The target is a toprim domain-containing protein from the bacterium Thalassolituus, and the binder is a 70-residue minibinder.

Target sequence: MTQNAPAYQKLCEQLDDLPGVGPSGARRLAEWLIYQSRAEALAEVLTAAAAEPLCAGCNTTHDVAAECRYCRDSSGRTLTVVANMDDLALLRDAGCRQPVWCLHGELSPSRGIGPSQLNIDAFVSRSREVDSILVATAATVEGRVTADYLIRKSHAPGDTCTLVELLDRYRKSQT

Starting binder sequence, the first parent: MNVKIYREFLKNSAPYFEDEDEREYYRLLAEELLRVAEAMLEDPEAGLSDEEREEIREFREFLKEYLRRI

Predicted starting complex, target first:
């Protein structure tokens, strides 16, 4: 039986819309937030995190306003583009010294992700600072469309590569 | 390939776009979907049922018409 609590019900609905969270997870999060008095603290942290700048070099949140340590230490003229933080971390851990840009998604009708959701203007600006781009999005319809779109928007010439090929390249260079 | 989601997404777009960036996105999506649909229909090892194959044929024709109009 659902209580007459419209704001609480809207919270549950919003949490249920989060990626990786289903109806039971949303209920557990709402209970934790409301009945253990965590909501105000979380709202403050969310606001603070949302206000942190995105690194101009790689499009990730960092404690430095302009460029993060990895971007300052990068030495190449080819910007590698990946879709998510896991792929970014894999490239950096494999010893990639080229600049890397993280999209935080791919163009996807089913997820409601269009060009306006992927910070394309910042990517286009970044592409003026490099000699070429190399796009390593997924080998799917969405990944290929994303890559083709970025290459067409880029000021630098571009090509595609798989993440596996890139990781193999960098891991071999460490032997 | 989820034909229903892609078909509905493309059907809800205007055939004319004022924003060239949006037109380019929709064109690239339709072109890639057409390439995949044709590859699936030509691959004997794709494992398609007769119903799935007919659905993809209809989608292929929809994509061809869509691309002619935008």
């Amino acid at each position: 039986m659902t209580q007459n609590a419209p704001a609480y019900q809207k919270l549950c609905e919003q949490l249920d819309d989060l990626p990786g969270v289903g109806p039971s997870g949303a209920r557990r999060l709402a209970e934790w937030l409301i009945y253990q008095s965590r909501a105000e603290a979380l709202a403050e942290v969310l606001t603070a995190a949302a206000a942190e700048p995105l690194c101009a070099g790689c499009n990730t949140t960092h404690d430095v306003a302009a460029e993060c340590r990895y971007c300052r230490d990068s030495s190449g003229r080819t910007l590698t583009v990946v879709a998510n933080m896991d792929d970014l971390a894999l490239l950096r851990d494999a010893g990639c010294r080229q600049p890397v840009w993280c999209l935080h998604g791919e163009l996807s009708p089913s997820r409601g992700i269009g060009p306006s959701q992927l910070n394309i203007d910042a990517f286009v600006s970044r592409s003026r600072e490099v000699d070429s781009i190399l796009v390593a999005t997924a080998a799917t319809v969405e990944g290929r469309v994303t890559a083709d779109y970025l290459i067409r928007k880029s000021h630098a010439p571009g090509d595609t590569c798989t993440l596996v090929e890139l990781l193999d390249r960098y891991r071999k260079s460490q032997t | 390939m989820n034909v229903k989601i892609y078909r509905e997404f493309l059907k809800n777009s205007a055939p004319y776009f004022e924003d060239e960036d949006e037109r380019e996105y929709y064109r690239l999506l339709a072109e890639e979907l057409l390439r995949v649909a044709e590859a699936m229909l030509e691959d004997p090892e794709a494992g398609l049922s007769d119903e799935e194959r007919e659905e993809i044929r209809e989608f292929r024709e929809f994509l061809k018409e869509y691309l002619r109009r935008i």

The structures described here are computed models, and whether each change strengthens or weakens binding is likewise a computer prediction that no experiment has confirmed.

Problem: The first design changes one residue of the starting binder, in helix 2: p.Met40Asp. What does the mutation do to predicted binding?

Solution: p.Met40Asp is expected to be a stronger binder than the parent, so it is carried forward. Neither the old methionine nor the new aspartate has a steady contact with the target, so the interface does not explain the gain. One possible reason is that a charged side chain suits a water-facing position better than a greasy one, if this position is indeed exposed.

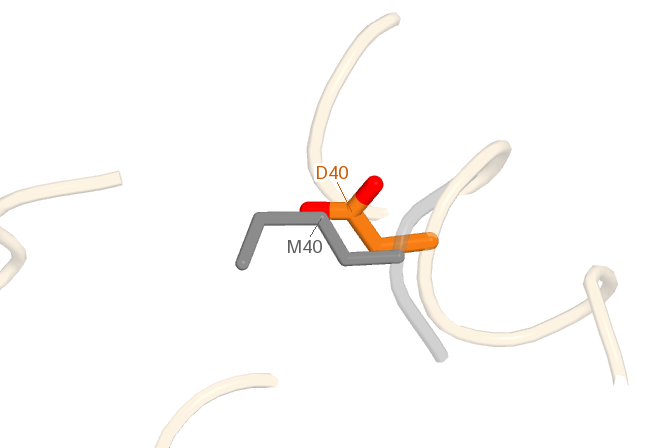
The p.Met40Asp mutation in close-up, with the old side chain gray and the new one orange; no target residue, which would be blue, is close enough to be drawn. In every panel, a dashed line is a polar contact in that particular model; the text follows the consensus of the predictions, so the two can differ.

Problem: With Asp40 now in the parent, the next design alters helix 1 of the binder through p.Lys4Arg. Does exchanging one basic residue for another matter?

Solution: p.Lys4Arg leaves predicted affinity about where it was, and the parent stays unchanged. Lysine makes no steady contact with the target at this position, and neither does arginine. Both side chains are long and positively charged, so the swap probably changes little that the target could sense.

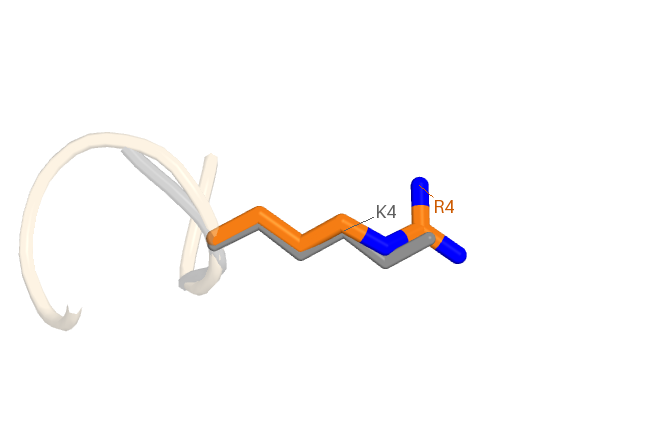
The p.Lys4Arg mutation in close-up; no target residue is close enough to be drawn.

Problem: Now the parent takes p.Tyr25Val in helix 2, trading a large aromatic side chain for a small aliphatic one. How does the design compare?

Solution: p.Tyr25Val is predicted to bind about as well as the parent, and it is not carried forward. Tyr25 lies against target residues Leu107, Pro115, Val145 and Tyr149. Val25 keeps all of these except Val145 and adds Pro109. Around it, binder Phe9 gains Ser110, Tyr26 gains Pro109, and Glu24 moves from Arg152 to Tyr149, while Tyr6 loses Pro109. The likely reading is that these gains offset the loss of aromatic surface.

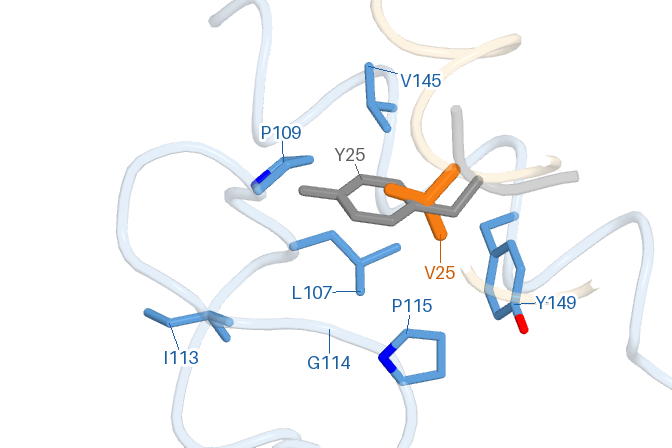
The p.Tyr25Val mutation in close-up, with target residues Leu107, Pro109, Pro115, Val145 and Tyr149 among those drawn.

Problem: Two mutations enter the parent together, p.Phe9Met in helix 1 and p.Glu32Ile in helix 2. What happens when both positions become aliphatic or thioether side chains?

Solution: p.Phe9Met/p.Glu32Ile is expected to be a far weaker binder, so the parent stands. In the parent, Phe9 rests on target Pro109. Glu32 touches Val141, Arg144 and Val145 and forms a salt bridge with Arg144, although it also sits near the like-charged Asp148. The model does not place either new side chain reliably. Isoleucine has no charge to pair with Arg144, which may contribute, but the two mutations cannot be judged separately here.

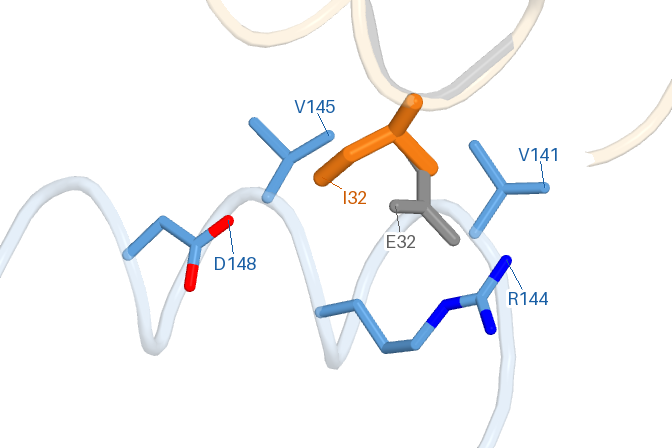
The p.Glu32Ile mutation in close-up, with target residues Val141, Arg144, Val145 and Asp148.

Problem: Another pair follows, p.Tyr6Leu in helix 1 and p.Leu29Trp in helix 2. Does moving the aromatic bulk from one helix to the other pay off?

Solution: p.Tyr6Leu/p.Leu29Trp underperforms the parent by a wide margin in silico and is dropped. Tyr6 contacts target Pro109 and Val141 and hydrogen-bonds to Glu142, whereas Leu6 only grazes Pro109. Trp29 reaches much further than Leu29 did, from Val145 alone to Leu107, Pro109, Val141, Glu142 and Val145. Glu31 also gains a salt bridge with Arg152, but Glu24, Tyr25 and Glu32 each lose a contact. Leucine cannot replace the hydrogen bond to Glu142, a plausible part of the cost, though the pair leaves the blame shared.

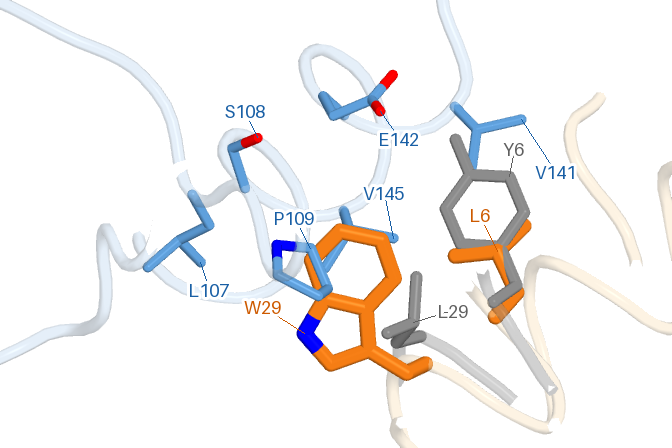
The p.Leu29Trp and p.Tyr6Leu mutations in close-up, with target residues Leu107, Pro109, Val141, Glu142 and Val145 among those drawn.

Problem: Helix 2 of the parent now receives p.Glu24Asp and p.Leu28Tyr. Can it take a shorter acid beside a bulkier, aromatic neighbor?

Solution: Predicted affinity decreases sharply with p.Glu24Asp/p.Leu28Tyr, and neither mutation is kept. Glu24 lies against target Arg152, and Leu28 covers Asp148, Tyr149 and Arg152. With both residues changed, the model gives no dependable position for either side chain. Asp24 keeps the negative charge but is shorter, so it may reach Arg152 less well. How much of the loss belongs to Tyr28 remains open.

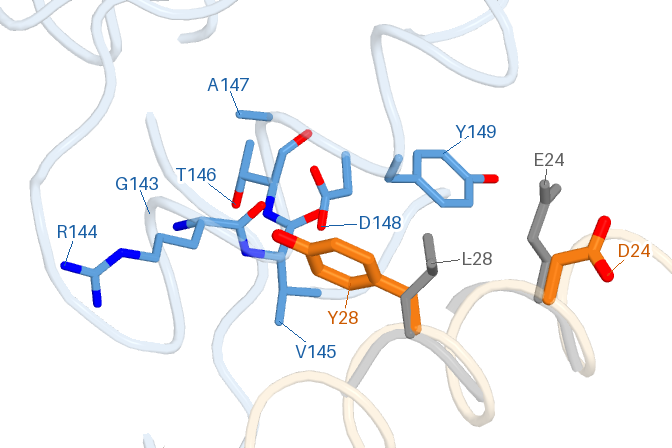
The p.Leu28Tyr and p.Glu24Asp mutations in close-up, with the variant laid onto the earlier design's pose and target residues Val145, Asp148 and Tyr149 among those drawn.

Problem: A single mutation at the start of helix 2, p.Asp21Gln, replaces an acid with a neutral amide. Is the charge needed?

Solution: p.Asp21Gln is predicted to bind far worse, and Asp21 stays in the parent. The aspartate forms a salt bridge with target Lys153. Gln21 gives that up, yet it touches Pro115 and Tyr149 and hydrogen-bonds to Tyr149. Glu31 also picks up a salt bridge with Arg152, while Tyr6, Glu24 and Tyr25 each lose a contact. Since the mutation stands alone, the result suggests that neutral contacts do not make up for the lost charge pairing with Lys153.

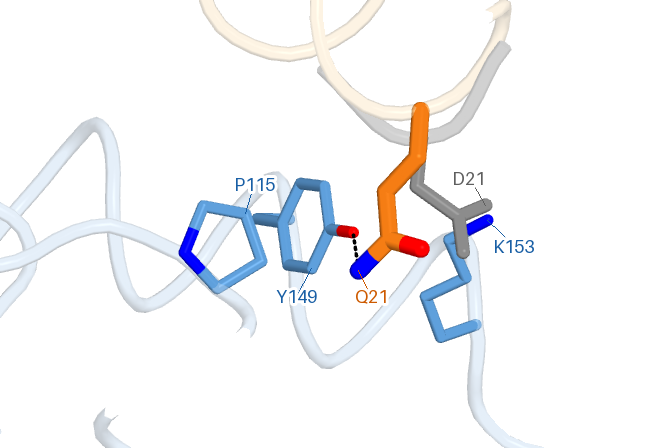
The p.Asp21Gln mutation in close-up, with target residues Pro115, Tyr149 and Lys153.

Problem: Phe9 in helix 1 changes again, this time alone, as p.Phe9Ile. Will a branched aliphatic side chain serve in place of the aromatic ring?

Solution: p.Phe9Ile is expected to hurt binding, and the parent keeps Phe9. Ile9 still touches target Pro109 and even adds Ser110, and Tyr25 gains Pro109 too. Nearby, however, Tyr6 loses both its contact with Pro109 and its hydrogen bond to Glu142. An aromatic ring offers a flat face to a proline that isoleucine lacks, which may be why the extra contact does not help.

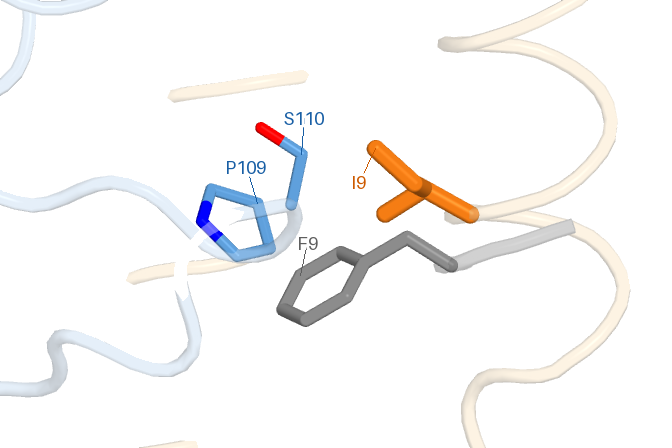
The p.Phe9Ile mutation in close-up, with target residues Pro109 and Ser110.

Problem: The next design shrinks one side chain and enlarges another, with p.Phe9Ala in helix 1 and p.Leu28Phe in helix 2. Do the two changes balance?

Solution: p.Phe9Ala/p.Leu28Phe is predicted to bind far worse than the parent and goes no further. On paper the contacts survive: Ala9 still meets target Pro109, and Phe28 still meets Asp148, Tyr149 and Arg152, as Leu28 does. A list of partners therefore does not explain the drop. Alanine has much less surface to offer Pro109, which may matter, but the share owed to Phe28 is unknown.

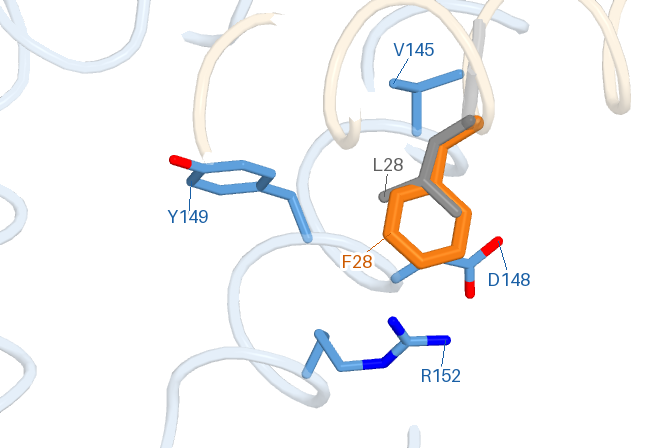
The p.Leu28Phe mutation in close-up, with target residues Val145, Asp148, Tyr149 and Arg152.

Problem: Position 24 in helix 2 is revisited with a single mutation, p.Glu24Asn. What does the parent lose or gain with a short, neutral amide there?

Solution: p.Glu24Asn is expected to be a much weaker binder, and Glu24 is retained. The glutamate's contact with target Arg152 disappears, and Asn24 finds no steady partner of its own. Leu29 also loses its contact with Val145. Asparagine is both shorter and uncharged, so it is probably a poor match for the long, positive Arg152.

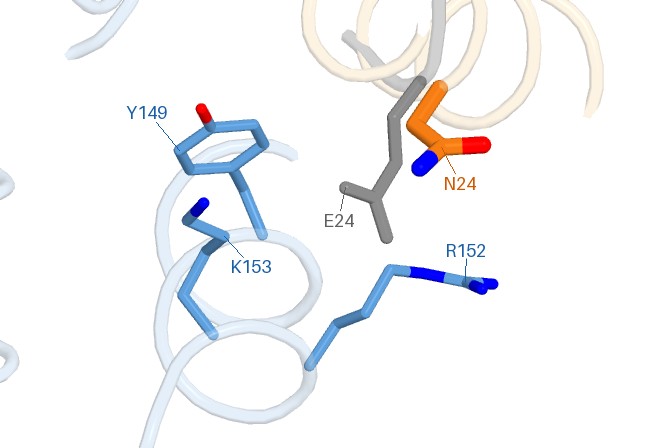
The p.Glu24Asn mutation in close-up, with target residues Tyr149, Arg152 and Lys153.

Problem: Attention shifts to the beginning of the binder, with p.Asn2Asp in the leading loop and p.Ile5Met in helix 1. How does this pair fare?

Solution: p.Asn2Asp/p.Ile5Met outperforms the parent in silico, and both mutations join Asp40 in the new parent. Residue 2 has no steady contact with the target before or after. Ile5 only just reaches target Ser110, while Met5 settles firmly against it. Methionine's longer, more flexible side chain may account for that better reach, but the design does not show how the gain divides between the two mutations.

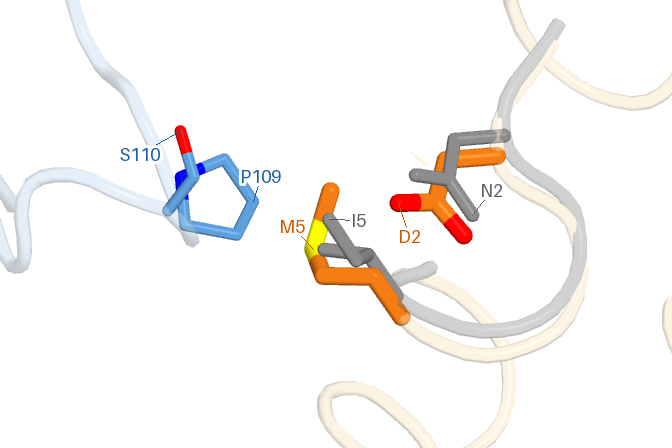
The p.Ile5Met and p.Asn2Asp mutations in close-up, with target residues Pro109 and Ser110.

Problem: Two tyrosines of the updated parent are replaced by polar residues, p.Tyr16Asn in a loop and p.Tyr26Arg in helix 2. Does the binder miss them?

Solution: Predicted affinity increases with p.Tyr16Asn/p.Tyr26Arg, so both are carried forward beside Asp2, Met5 and Asp40. None of the old or new side chains has a steady contact with the target. The visible changes lie elsewhere: Met5 now also touches Pro109, and the side chain of Tyr25 hydrogen-bonds to the backbone of Ser108. These may contribute to the gain, but how the mutations bring them about is not clear, nor is the share of each.

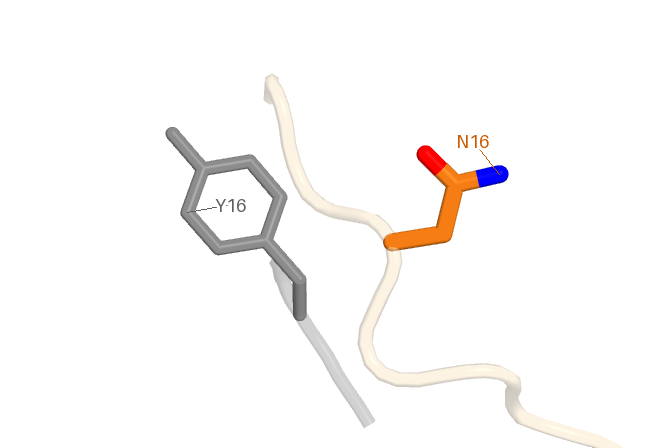
The p.Tyr16Asn mutation in close-up; no target residue is close enough to be drawn.

Problem: With five mutations now in the parent, p.Glu32Phe tests helix 2 on its own. Can an aromatic ring stand in for the acid?

Solution: p.Glu32Phe is predicted to bind worse, and Glu32 stays. Phe32 still covers target Val141, Arg144 and Val145, and it removes the like charge near Asp148. What it cannot do is form the salt bridge with Arg144, the likeliest reason for the loss. Tyr25 also gives up its hydrogen bond to the Ser108 backbone and its contact with Gly114, and Leu33 leaves Val141, although Glu24 gains Arg152.

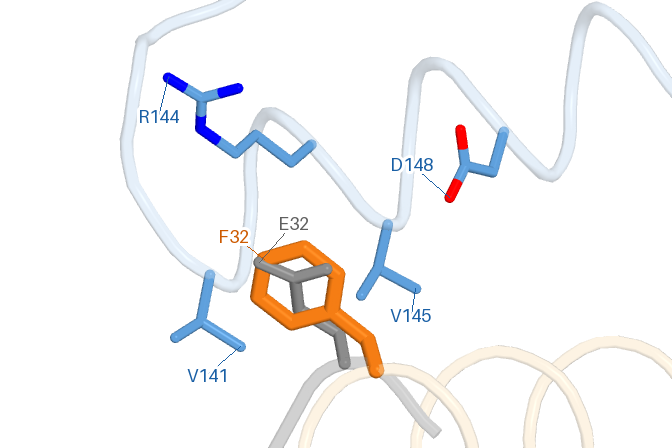
The p.Glu32Phe mutation in close-up, with target residues Val141, Arg144, Val145 and Asp148.

Problem: Two prolines go into helix 2 of the parent, p.Leu29Pro and p.Glu32Pro. What becomes of the interface?

Solution: p.Leu29Pro/p.Glu32Pro is expected to hurt binding badly, and the parent is unchanged. Pro29 keeps the contact with target Val145, and Pro32 keeps Val141 and Arg144 but loses Val145 and the salt bridge with Arg144. Leu28 gains Val145, while Glu24 loses Tyr149 and Tyr25 loses its hydrogen bond to the Ser108 backbone. Proline fits poorly inside a helix, so strain in the helix itself is a likely cause, shared between the two sites.

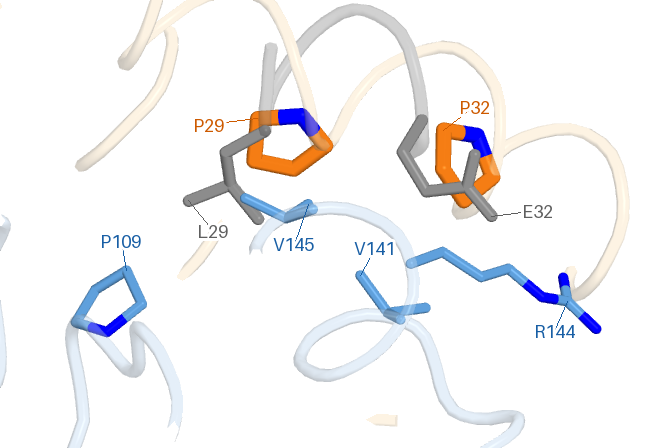
The p.Glu32Pro and p.Leu29Pro mutations in close-up, with target residues Pro109, Val141, Arg144 and Val145.

Problem: Positions 9 and 32 change together once more, as p.Phe9Leu in helix 1 and p.Glu32Trp in helix 2. Does this combination hold up?

Solution: p.Phe9Leu/p.Glu32Trp falls far below the parent in predicted affinity and is discarded. Phe9's contact with target Pro109 and Glu32's contacts with Val141, Arg144 and Val145 are at stake, and the model cannot settle where either replacement goes. Tryptophan, like the other neutral residues tried at position 32, cannot form a salt bridge with Arg144. That may explain part of the loss, with Leu9 perhaps adding to it.

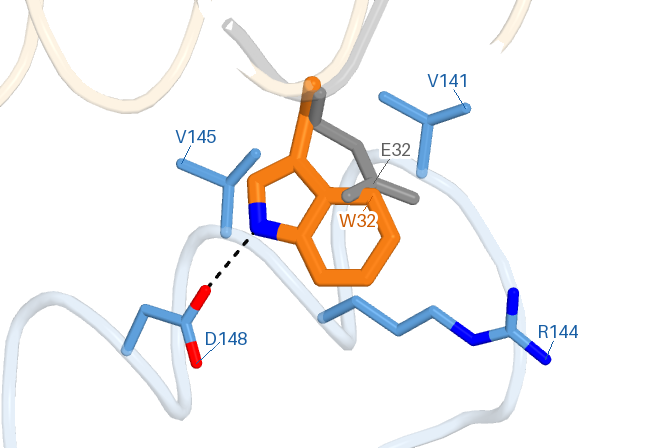
The p.Glu32Trp mutation in close-up, with target residues Val141, Arg144, Val145 and Asp148.

Problem: The parent next takes p.Tyr6Val in helix 1 and p.Leu28Ile in helix 2. Are smaller or reshaped aliphatic side chains acceptable?

Solution: p.Tyr6Val/p.Leu28Ile is expected to be a weaker binder, and the parent remains. Tyr6 touches target Pro109 and hydrogen-bonds to Glu142; Val6 has no steady contact at all. Ile28 does well by comparison, keeping Asp148, Tyr149 and Arg152 and adding Val145. Glu31 gains a salt bridge with Arg152, and Glu32 is no longer close to Asp148. Valine's small, nonpolar side chain is the more obvious weakness, though the pairing prevents a firm verdict.

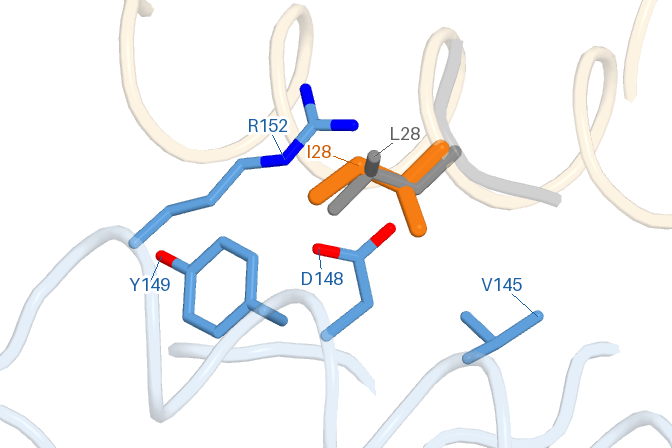
The p.Leu28Ile mutation in close-up, with target residues Val145, Asp148, Tyr149 and Arg152.

Problem: A charge reversal in helix 1, p.Glu8Arg, is combined with a truncation in helix 2, p.Leu33Ala. What is the effect?

Solution: p.Glu8Arg/p.Leu33Ala underperforms the parent in silico and is not adopted. Residue 8 has no steady contact with the target in either form. Leu33 lies against target Val141, and Ala33 no longer does, although Tyr6 picks up Val141 instead. Alanine is probably too small to cover that valine, but an effect from Arg8 cannot be excluded.

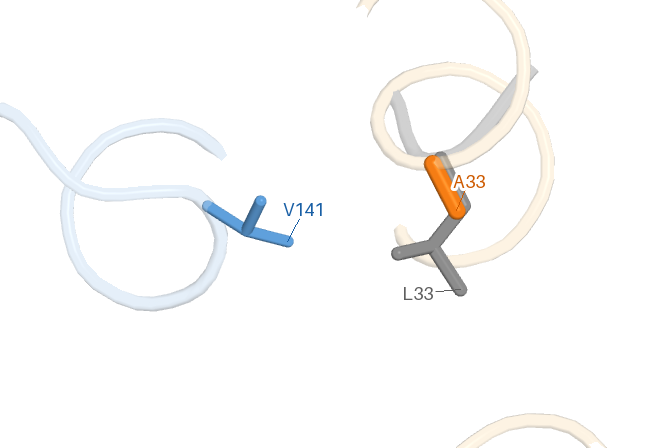
The p.Leu33Ala mutation in close-up, with target residue Val141.

Problem: The parent is changed at p.Tyr6Phe in helix 1 and p.Leu33Ile in helix 2, both conservative in size. Do such gentle swaps preserve binding?

Solution: p.Tyr6Phe/p.Leu33Ile is predicted to bind worse, so neither mutation is kept. Phe6 still lies on target Pro109 and adds Val141, but without a hydroxyl group it cannot hydrogen-bond to Glu142. Ile33 meets Val141 only marginally, where Leu33 makes a proper contact. The lost hydrogen bond is a reasonable suspect, with the weaker fit at position 33 as another.

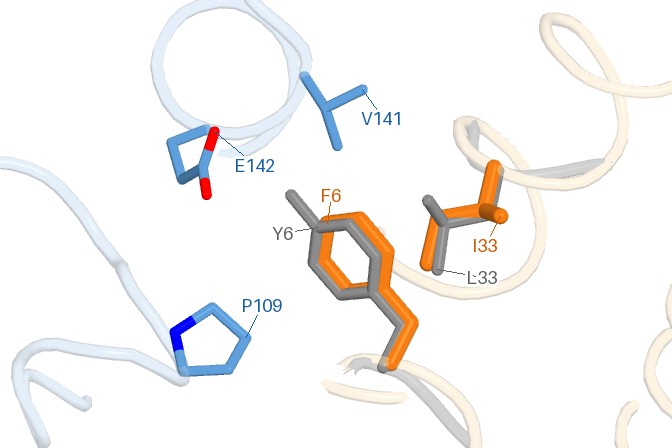
The p.Tyr6Phe and p.Leu33Ile mutations in close-up, with target residues Pro109, Val141 and Glu142.

The best design overall is therefore the parent carrying p.Asn2Asp/p.Ile5Met/p.Tyr16Asn/p.Tyr26Arg/p.Met40Asp, which is expected to be a far stronger binder than the starting design.

Final binder sequence: MDVKMYREFLKNSAPNFEDEDEREYRRLLAEELLRVAEADLEDPEAGLSDEEREEIREFREFLKEYLRRI

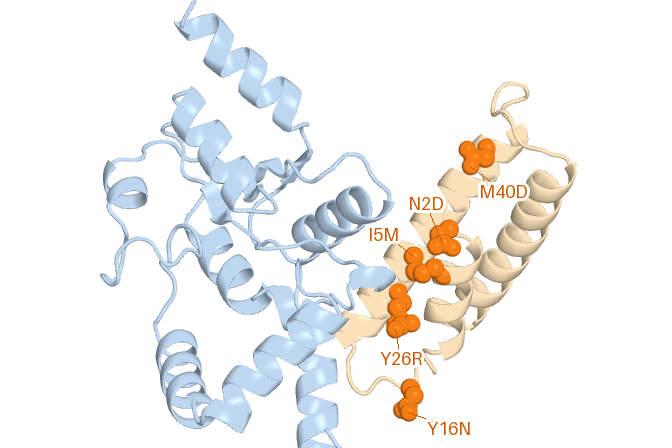
The whole final complex, with the target pale blue, the binder pale orange and the side chains that differ from the start shown as orange spheres.

What does this target ask of a binder? The predictions favor two helices that combine greasy contacts with well-placed acids. In helix 1, an aromatic residue at position 9 suits target Pro109: isoleucine alone is predicted to be worse, and the other replacements fail in pairs. Tyrosine at position 6 seems valuable for touching Pro109 while hydrogen-bonding to Glu142, though it is only ever changed with a partner. Methionine at position 5 comes with a predicted gain, shared with Asp2.

In helix 2, the acids matter most clearly. Asp21 pairs with Lys153, Glu24 sits near Arg152 or Tyr149, and Glu32 pairs with Arg144; a neutral replacement at any of the three, tested alone, is expected to weaken binding. Leucines at 28, 29 and 33 cover the surface around Val141, Val145 and Tyr149, and every design that changes them is predicted to be worse, but always alongside another mutation. Position 25 is more forgiving, since valine matches tyrosine in the one test made, before Tyr25 gains its hydrogen bond to Ser108.

The predictions advise against neutralizing those acids, trimming Phe9 or placing prolines within helix 2. They also suggest looking beyond the contacts: polar or charged residues at positions 16, 26 and 40 accompany predicted gains without touching the target, for reasons the models leave open.